The target was a SWIM-type domain-containing protein from Frigoriglobus tundricola.

Target sequence: MSATFTGVLPARKSSKHSAIQWRPVTDDTHVAGVLTIHTDRASVAYTVSEFPTDWPGRGFLLAKETAGTEPESERYSVFCAAAGPWGDTCDCKGFTYKATCKHVDAVRALVGNAWL

Starting nanobody binder, numbered sequentially along the chain: QVQLQESGGGLVMTGGSLRLSCAVSGRVDSNMNMAWFRQAPGKEREFVSGMRWGGDSTYSADSVKDRFTISRDKTKNTVYLQMNSLKPEDTAVYYCAAYELERDRSTDTGKLKGYWGQGTQVTVSS

The predicted pose of the binder on its target:
């Protein structure tokens, strides 16, 4: 039986409610778990893997799941800086334009709750 | 590829000020993280201050928060560290650093690309 954890993302002026679900995977050497991000527009699930970094912090790859079993090419890299959230980054378009995004917020929440 | 070169280090008296410069060559995206680190003899390299190239927000370690200020000049492609009220414990080699995310499609993994300068010595005498 796998556990499922739930949380709420930080409030943003343009987004009132965002929630996450985290389902850890303990018997896969590459995938840490499945993260579902719920927004007012959609619910999107990602497999989450950690990749090593030479810099102080932790790197994560979020691979968007699709219906069915075929891999989908939409993937986002997230970095959570050890020095604090000012150094967090994501390669998605939202982060590129606004220096914040749901992916960073979600992963930082997972790390902050020690679920990652 | 990004290259970083520090300058402006030297010997300064306690209570003095110094401004370090970091010349940045190569392509720099707005979301690239720029930072200063320092390493004193026998200690691990530690974070000092940071900012995004395209942003105005800055962050500094608690030990330097009210004394050191990071900034950048986009027209000169330069990052600065203004160091005021210097103390002997600020003596260290100061490094300019940058990092950005890159996706490695050949291995389907994420990759953090990091760059370091050669360092510049700051010595604060009592």
């Amino acid at each position: 039986m796998s556990a499922t954890f739930t949380g709420v993302l930080p409030a943003r002026k343009s987004s009132k409610h965002s929630a996450i679900q985290w389902r850890p995977v303990t018997d896969d050497t590459h995938v840490a778990g499945v993260l579902t991000i719920h927004t007012d527009r959609a619910s999107v699930a990602y497999t989450v893997s950690e990749f090593p970094t030479d810099w102080p912090g932790r790197g994560f790859l979020l691979a968007k799941e699709t219906a069915g079993t075929e891999p989908e090419s939409e993937r986002y890299s997230v970095f959570c800086a050890a020095a604090g959230p000012w150094g967090d980054t994501c390669d998605c378009k939202g982060f590129t334009y606004k220096a914040t995004c749901k992916h960073v917020d979600a992963v930082r929440a997972l790390v902050g709750n020690a679920w990652l | 590829q990004v290259q970083l070169q520090e300058s402006g280090g030297g010997l300064v008296m306690t209570g003095g000020s110094l401004r370090l410069s970091c010349a940045v060559s190569g392509r720099v995206d707005s979301n690239m993280n720029m930072a200063w680190f320092r390493q004193a003899p026998g200690k691990e390299r530690e974070f000092v201050s940071g900012m995004r190239w395209g942003g105005d927000s800055t962050y500094s370690a608690d030990s330097v928060k009210d004394r050191f200020t990071i900034s950048r000049d986009k027209t000169k492609n330069t990052v600065y560290l203004q160091m005021n009220s210097l103390k002997p414990e600020d003596t260290a080699v100061y490094y300019c650093a940058a990092y950005e995310l890159e996706r490695d499609r050949s291995t389907d993994t994420g990759k953090l690309k990091g760059y370091w300068g050669q360092g510049t010595q700051v010595t604060v005498s009592s």

All structures and changes in binding described here were computed rather than measured.

The first variant carried L101->Q in CDR3 of the binder, where leucine lay against target S77, V78, F79, T89 and C90. Compared with the starting design, which served as the baseline, the edit produced looser predicted binding and was dropped. No reliable binding arrangement emerged. A polar amide was probably a poor substitute for leucine on this partly hydrophobic patch.

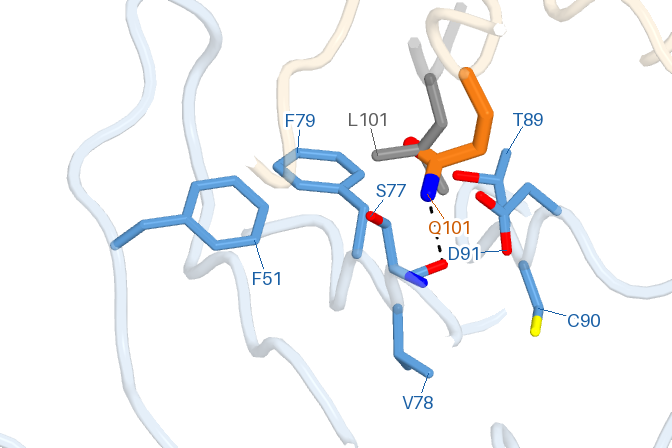
L101->Q beside target S77, V78, F79, T89 and C90, with the old side chain in gray, the new one in orange and target residues in blue. The close-ups each come from a single predicted structure, whose polar contacts are dashed; some don't hold up in repeat predictions, and the text doesn't count them.

The edit R52->M replaced a CDR2 arginine that hydrogen-bonded to the target backbone at W86 and D88 and rested on F95. When it was introduced, predicted binding held steady, and the baseline was retained. Methionine kept only the F95 contact, and the binder shifted. Its F47 left target A83, while its Y59, L101 and R105 reached target A99, F51 and E72, respectively, the last through a salt bridge. These gains may have offset the lost hydrogen bonds.

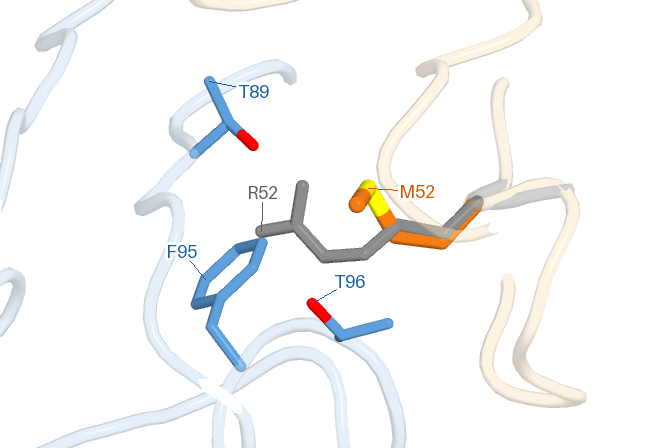
R52->M near target T89, F95 and T96, with the old binder superimposed on the new pose.

In CDR3, K111->S shortened a lysine that only grazed target F51. The prediction amounted to a neutral change, and the edit was not adopted. Serine grazed F51 in the same way, and binder N31 gained a hydrogen bond to target T96. Neither the length nor the charge of the lysine appeared to matter much.

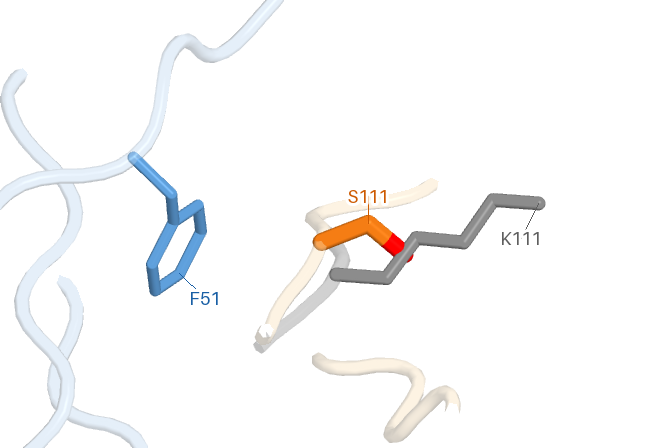
K111->S beside target F51.

The edit D108->G removed a CDR3 aspartate that lay against target R75 and formed a salt bridge with it. Predicted binding after the edit was essentially unchanged, and the baseline stood. Glycine made only marginal contact with target L61 and R75, while binder R103 settled against R75. Either the salt bridge contributed little, or the new packing compensated for it.

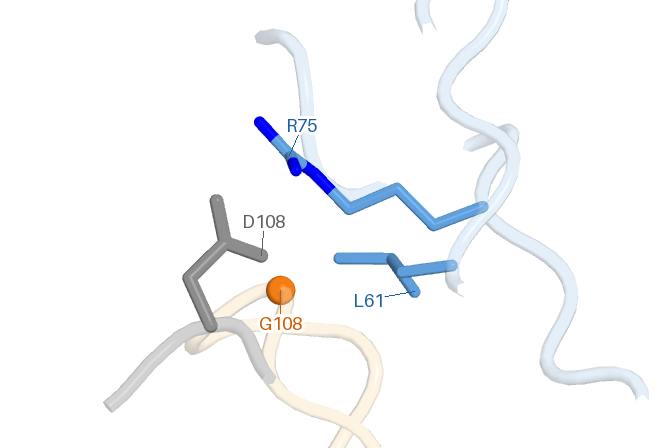
D108->G beside target L61 and R75.

The next variant carried Y99->K in CDR3, where tyrosine packed against target W55 and F79 and hydrogen-bonded to the backbone of G87. The edit was computed to destabilize binding and was rejected. Lysine still reached both aromatic residues, but the G87 bond disappeared, as did the bond from binder R52 to the backbone of target W86. A flexible, charged chain apparently reproduced only part of what the tyrosine provided.

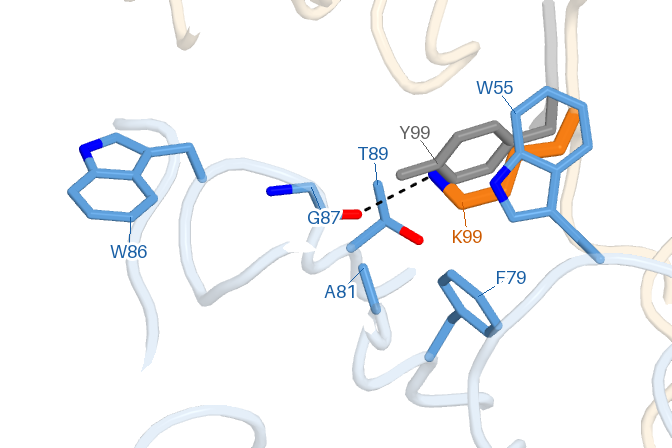
Y99->K among target W55, F79, W86 and G87.

The CDR3 edits Y99->F, G110->R and L112->F were made together. In the baseline, Y99 engaged target W55, F79 and G87, G110 skimmed target F51, L61 and S77, and L112 rested on target T53, W55 and F79. The variant was modelled as a weaker binder and was discarded. It could not be placed on the target with confidence, so contacts offered no explanation. Loss of the tyrosine hydroxyl and crowding at the other two positions were both plausible causes.

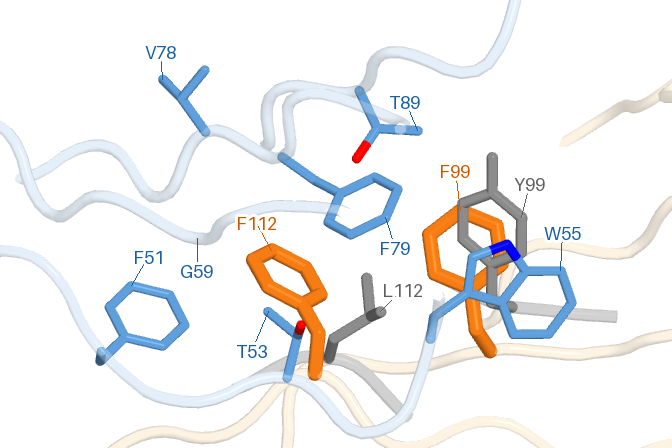
L112->F and Y99->F near target F51, T53, W55 and F79.

The single edit G110->F put an aromatic ring on the CDR3 glycine bordering target F51, L61 and S77. Relative to the baseline, it gave looser predicted binding and was not kept. No dependable pose was obtained. Although the neighboring surface was largely hydrophobic, the ring may have been too large for the space or unsuited to the shape of the loop.

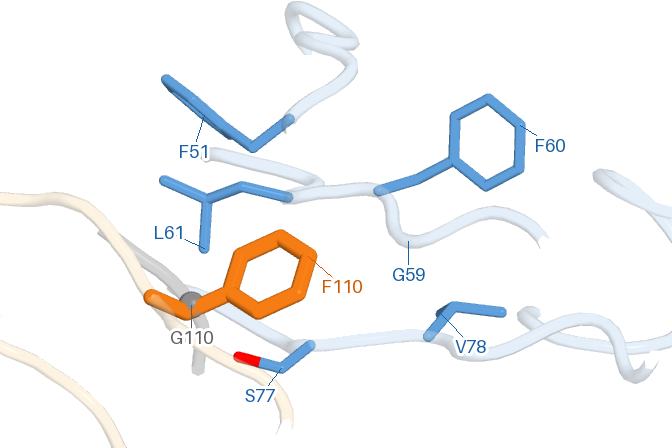
G110->F beside target F51, L61 and S77.

In CDR2, G50->L enlarged a glycine that lightly touched target W86. With this edit, modelled binding stayed about level, and the baseline remained. Leucine packed against target W86 and G87, so there seemed to be room for a side chain but little benefit in supplying one.

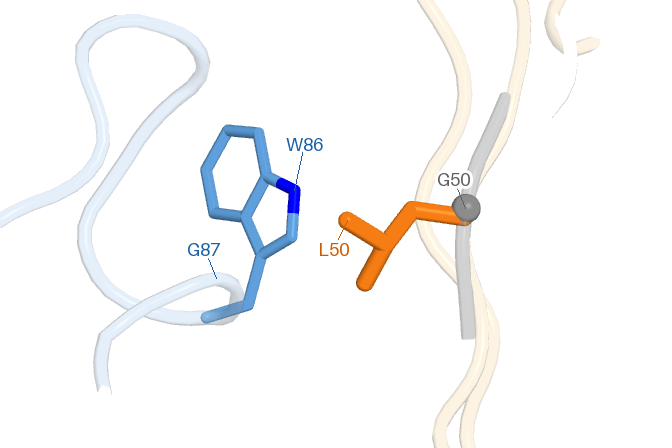
G50->L beside target W86 and G87.

The edit Y99->R again replaced the CDR3 tyrosine that contacted target W55, F79 and the G87 backbone. The predicted result was a large setback, and the edit was rejected. The complex could not be modelled reliably. Together with the lysine variant, this suggested that the aromatic patch tolerated a long, positively charged side chain poorly, even though such groups can pair favorably with rings elsewhere.

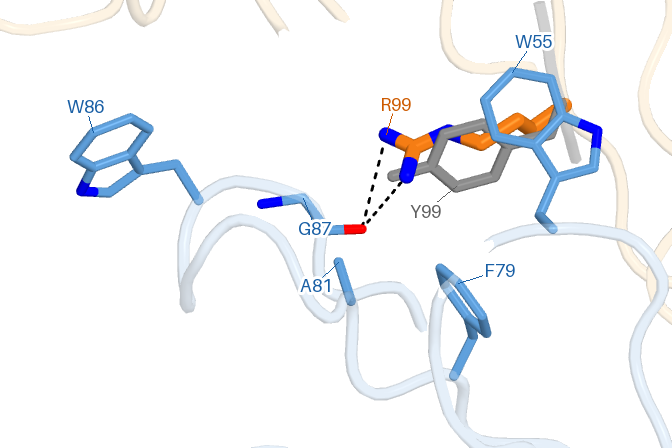
Y99->R among target W55, F79, W86 and G87.

Another variant combined N31->D in CDR1 with Y99->F and Y115->F in CDR3. N31 had hydrogen-bonded to the target backbone at T96, Y99 had done so at G87 while packing against W55 and F79, and Y115 had brushed target W55. Binding after these edits was predicted to be greatly reduced, and none was kept. No trustworthy pose resulted. Both variants containing Y99->F had fared poorly, consistent with a role for the hydroxyl, but neither isolated that edit.

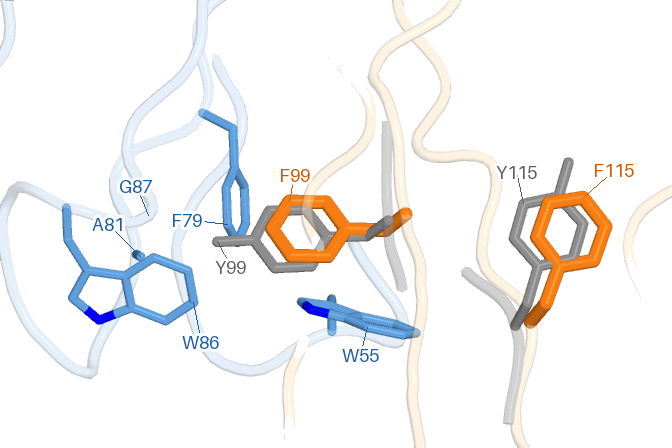
Y99->F and Y115->F near target W55, F79 and G87.

The edits A97->G, Y99->H and G110->P all fell in CDR3. A97 had rested on target W55, Y99 had engaged target W55, F79 and G87, and G110 had scarcely reached target F51, L61 and S77. The combination was computed to stabilize binding and became the baseline. G97 largely withdrew from W55, whereas H99 preserved the aromatic packing and G87 bond and added a hydrogen bond to W55. P110 packed against F51 and L61. Elsewhere, binder N33 bonded to target T89 and binder A35 met target W86, while R52 lost its bonds to the target backbone. Proline may have supplied compact packing and stiffened the loop, although no edit could be credited individually.

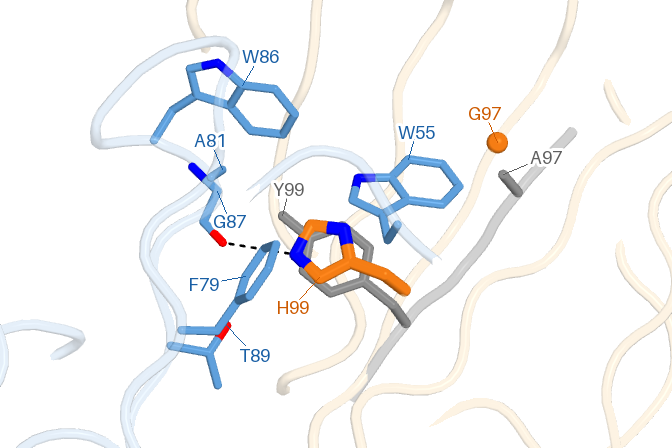
Y99->H and A97->G among target W55, F79, W86 and G87.

In CDR1, N33->I replaced the asparagine that now lay against target G87 and hydrogen-bonded to T89. On its introduction into the new baseline, predicted binding declined, and the edit was dropped. Isoleucine contacted target W86 instead, and binder H99 lost its hold on G87. New bonds from binder N31 to the target backbone at F95 and T96 apparently did not compensate. A small polar side chain seemed better suited to this target loop.

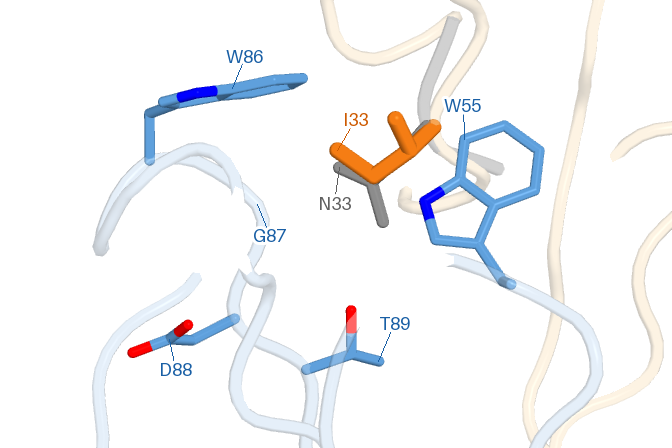
N33->I beside target W86, G87 and T89.

The next variant joined N33->H with G97->V and L112->R. Beforehand, N33 contacted target G87 and T89, G97 grazed target W55, and L112 lay across target T53, W55 and F79. The prediction was a severe setback, leaving the baseline in place. No credible pose was found, and the cause remained unresolved. Arginine might have brought charge into the aromatic patch, while valine or histidine might have crowded their neighbors.

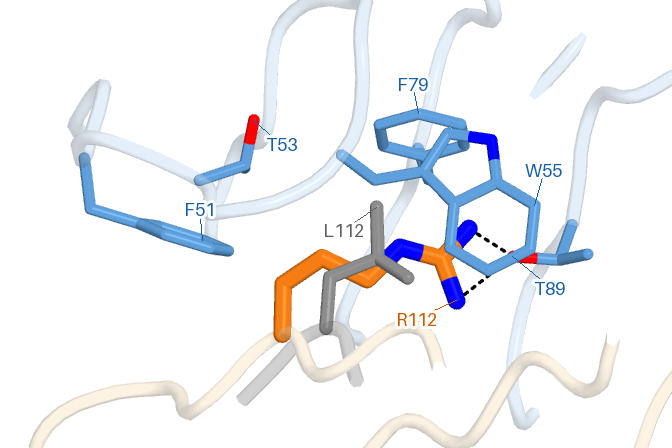
L112->R near target T53, W55 and F79.

The edits N31->T, N33->I and K111->S were then combined. N31 and K111 had only brushed target T96 and F51, respectively, while N33 held target G87 and T89. Computed binding after the edits was reduced, and the variant was set aside. T31 packed against T96 and S111 remained peripheral. As before, I33 moved to target W86, the T89 bond vanished and binder H99 lost target G87. This repetition pointed to N33->I as the likely liability.

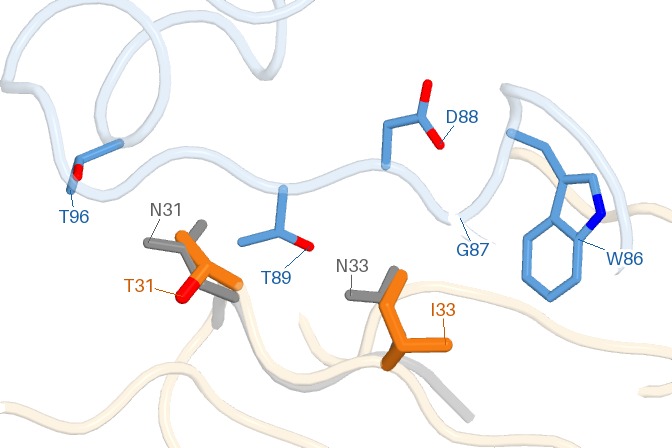
N33->I and N31->T near target W86, G87, T89 and T96.

Another variant carried G55->I in CDR2 with E102->L and K111->S in CDR3. Neither G55 nor E102 had a persistent target contact, and K111 skimmed target F51. The set was predicted to stabilize binding, and all three edits entered the baseline. Binder I55 reached target A99, while L102 made no lasting contact and S111 stayed marginal. Binder R52 regained its bonds to the target backbone at W86 and D88, and binder L112 formed a backbone-to-backbone hydrogen bond with target D54. Isoleucine may have steadied CDR2, but indirect effects of the other edits could not be excluded.

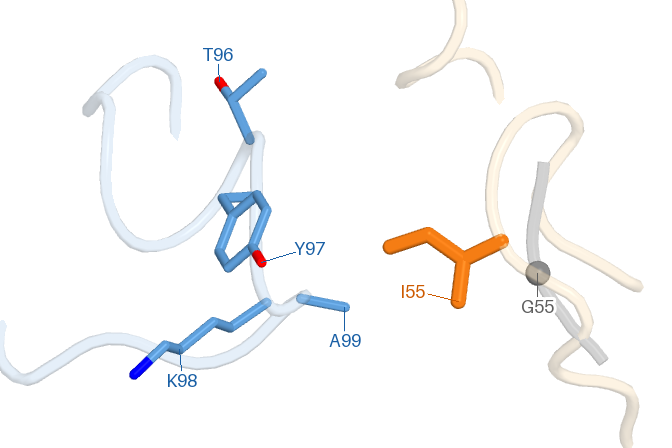
G55->I beside target T96, Y97, K98 and A99.

The edit H99->Y restored the original CDR3 residue in place of a histidine that packed against target W55 and F79 and hydrogen-bonded to W55 and the G87 backbone. The variant behaved as an improved binder in the prediction and became the baseline. Tyrosine kept the packing and the G87 bond but lacked the bond to W55, so the contacts alone did not explain the gain. Its larger ring may have filled the site better, and the earlier gain that included Y99->H probably owed more to the accompanying edits.

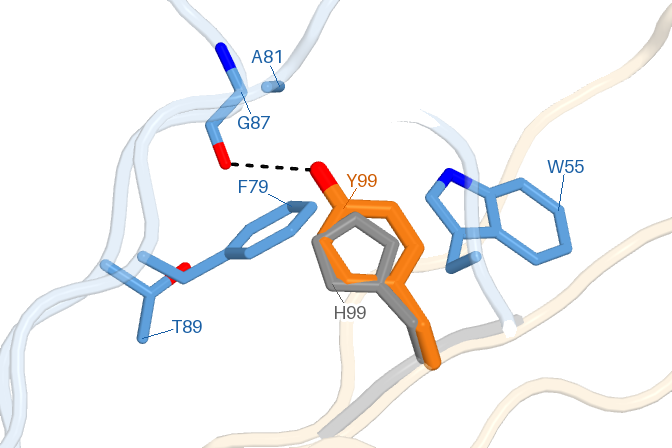
H99->Y among target W55, F79 and G87.

In CDR2, R52->H, T58->E and Y59->F were made together. R52 had bonded to the target backbone at W86 and D88 and lain against F95 and A99, while T58 grazed target W86 and Y59 rested on it. Compared with the baseline, the edits produced equivalent predicted binding and were not adopted. H52 and E58 had no sustained contacts, F59 stayed on W86, and binder I55 reached target K98. The arginine again appeared replaceable, and the ring at position 59 seemed sufficient without its hydroxyl.

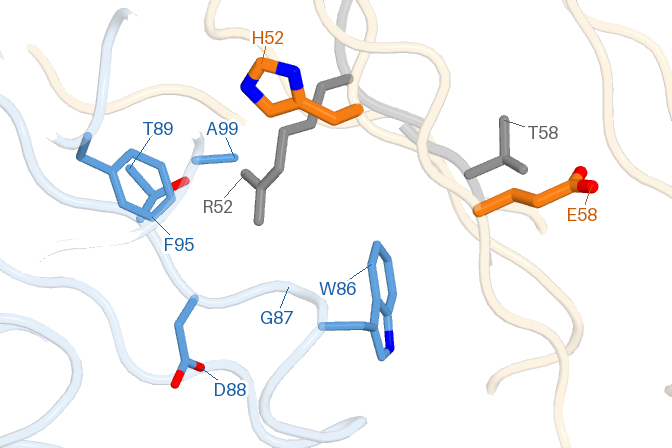
R52->H and T58->E near target W86, D88, F95 and A99.

The best design overall carried G55->I, A97->G, E102->L, G110->P and K111->S. It was predicted to bind far better than the starting design, and its interface was modelled with moderate confidence.

Final sequence: QVQLQESGGGLVMTGGSLRLSCAVSGRVDSNMNMAWFRQAPGKEREFVSGMRWGIDSTYSADSVKDRFTISRDKTKNTVYLQMNSLKPEDTAVYYCGAYELLRDRSTDTPSLKGYWGQGTQVTVSS

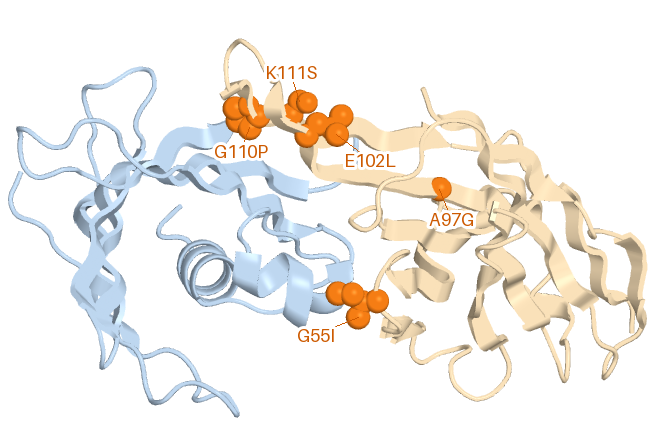
The whole final complex, with the target in pale blue, the binder in pale orange and side chains that differ from the start as orange spheres.

Overall, the predictions favored a binder that covered target W55 and F79 with uncharged aromatic and aliphatic side chains. Tyrosine was preferred at binder position 99, where it combined ring packing with a hydrogen bond to the target G87 backbone. Binder L112 shared that patch, and framework F37 and W116, which were never varied, also lay against W55. Leucine was favored over glutamine at 101, and asparagine over isoleucine at 33, where it bonded to target T89. Proline at 110, against target F51 and L61, and isoleucine at 55 both belonged to favorable combinations, although neither was tested alone.

Binder positions 50, 52, 108 and 111 tolerated the substitutions tried, even where hydrogen bonds or a salt bridge were lost. The predictions argued for avoiding positive charge at 99, a polar amide at 101, a branched hydrophobic residue at 33 and a bulky side chain at 110.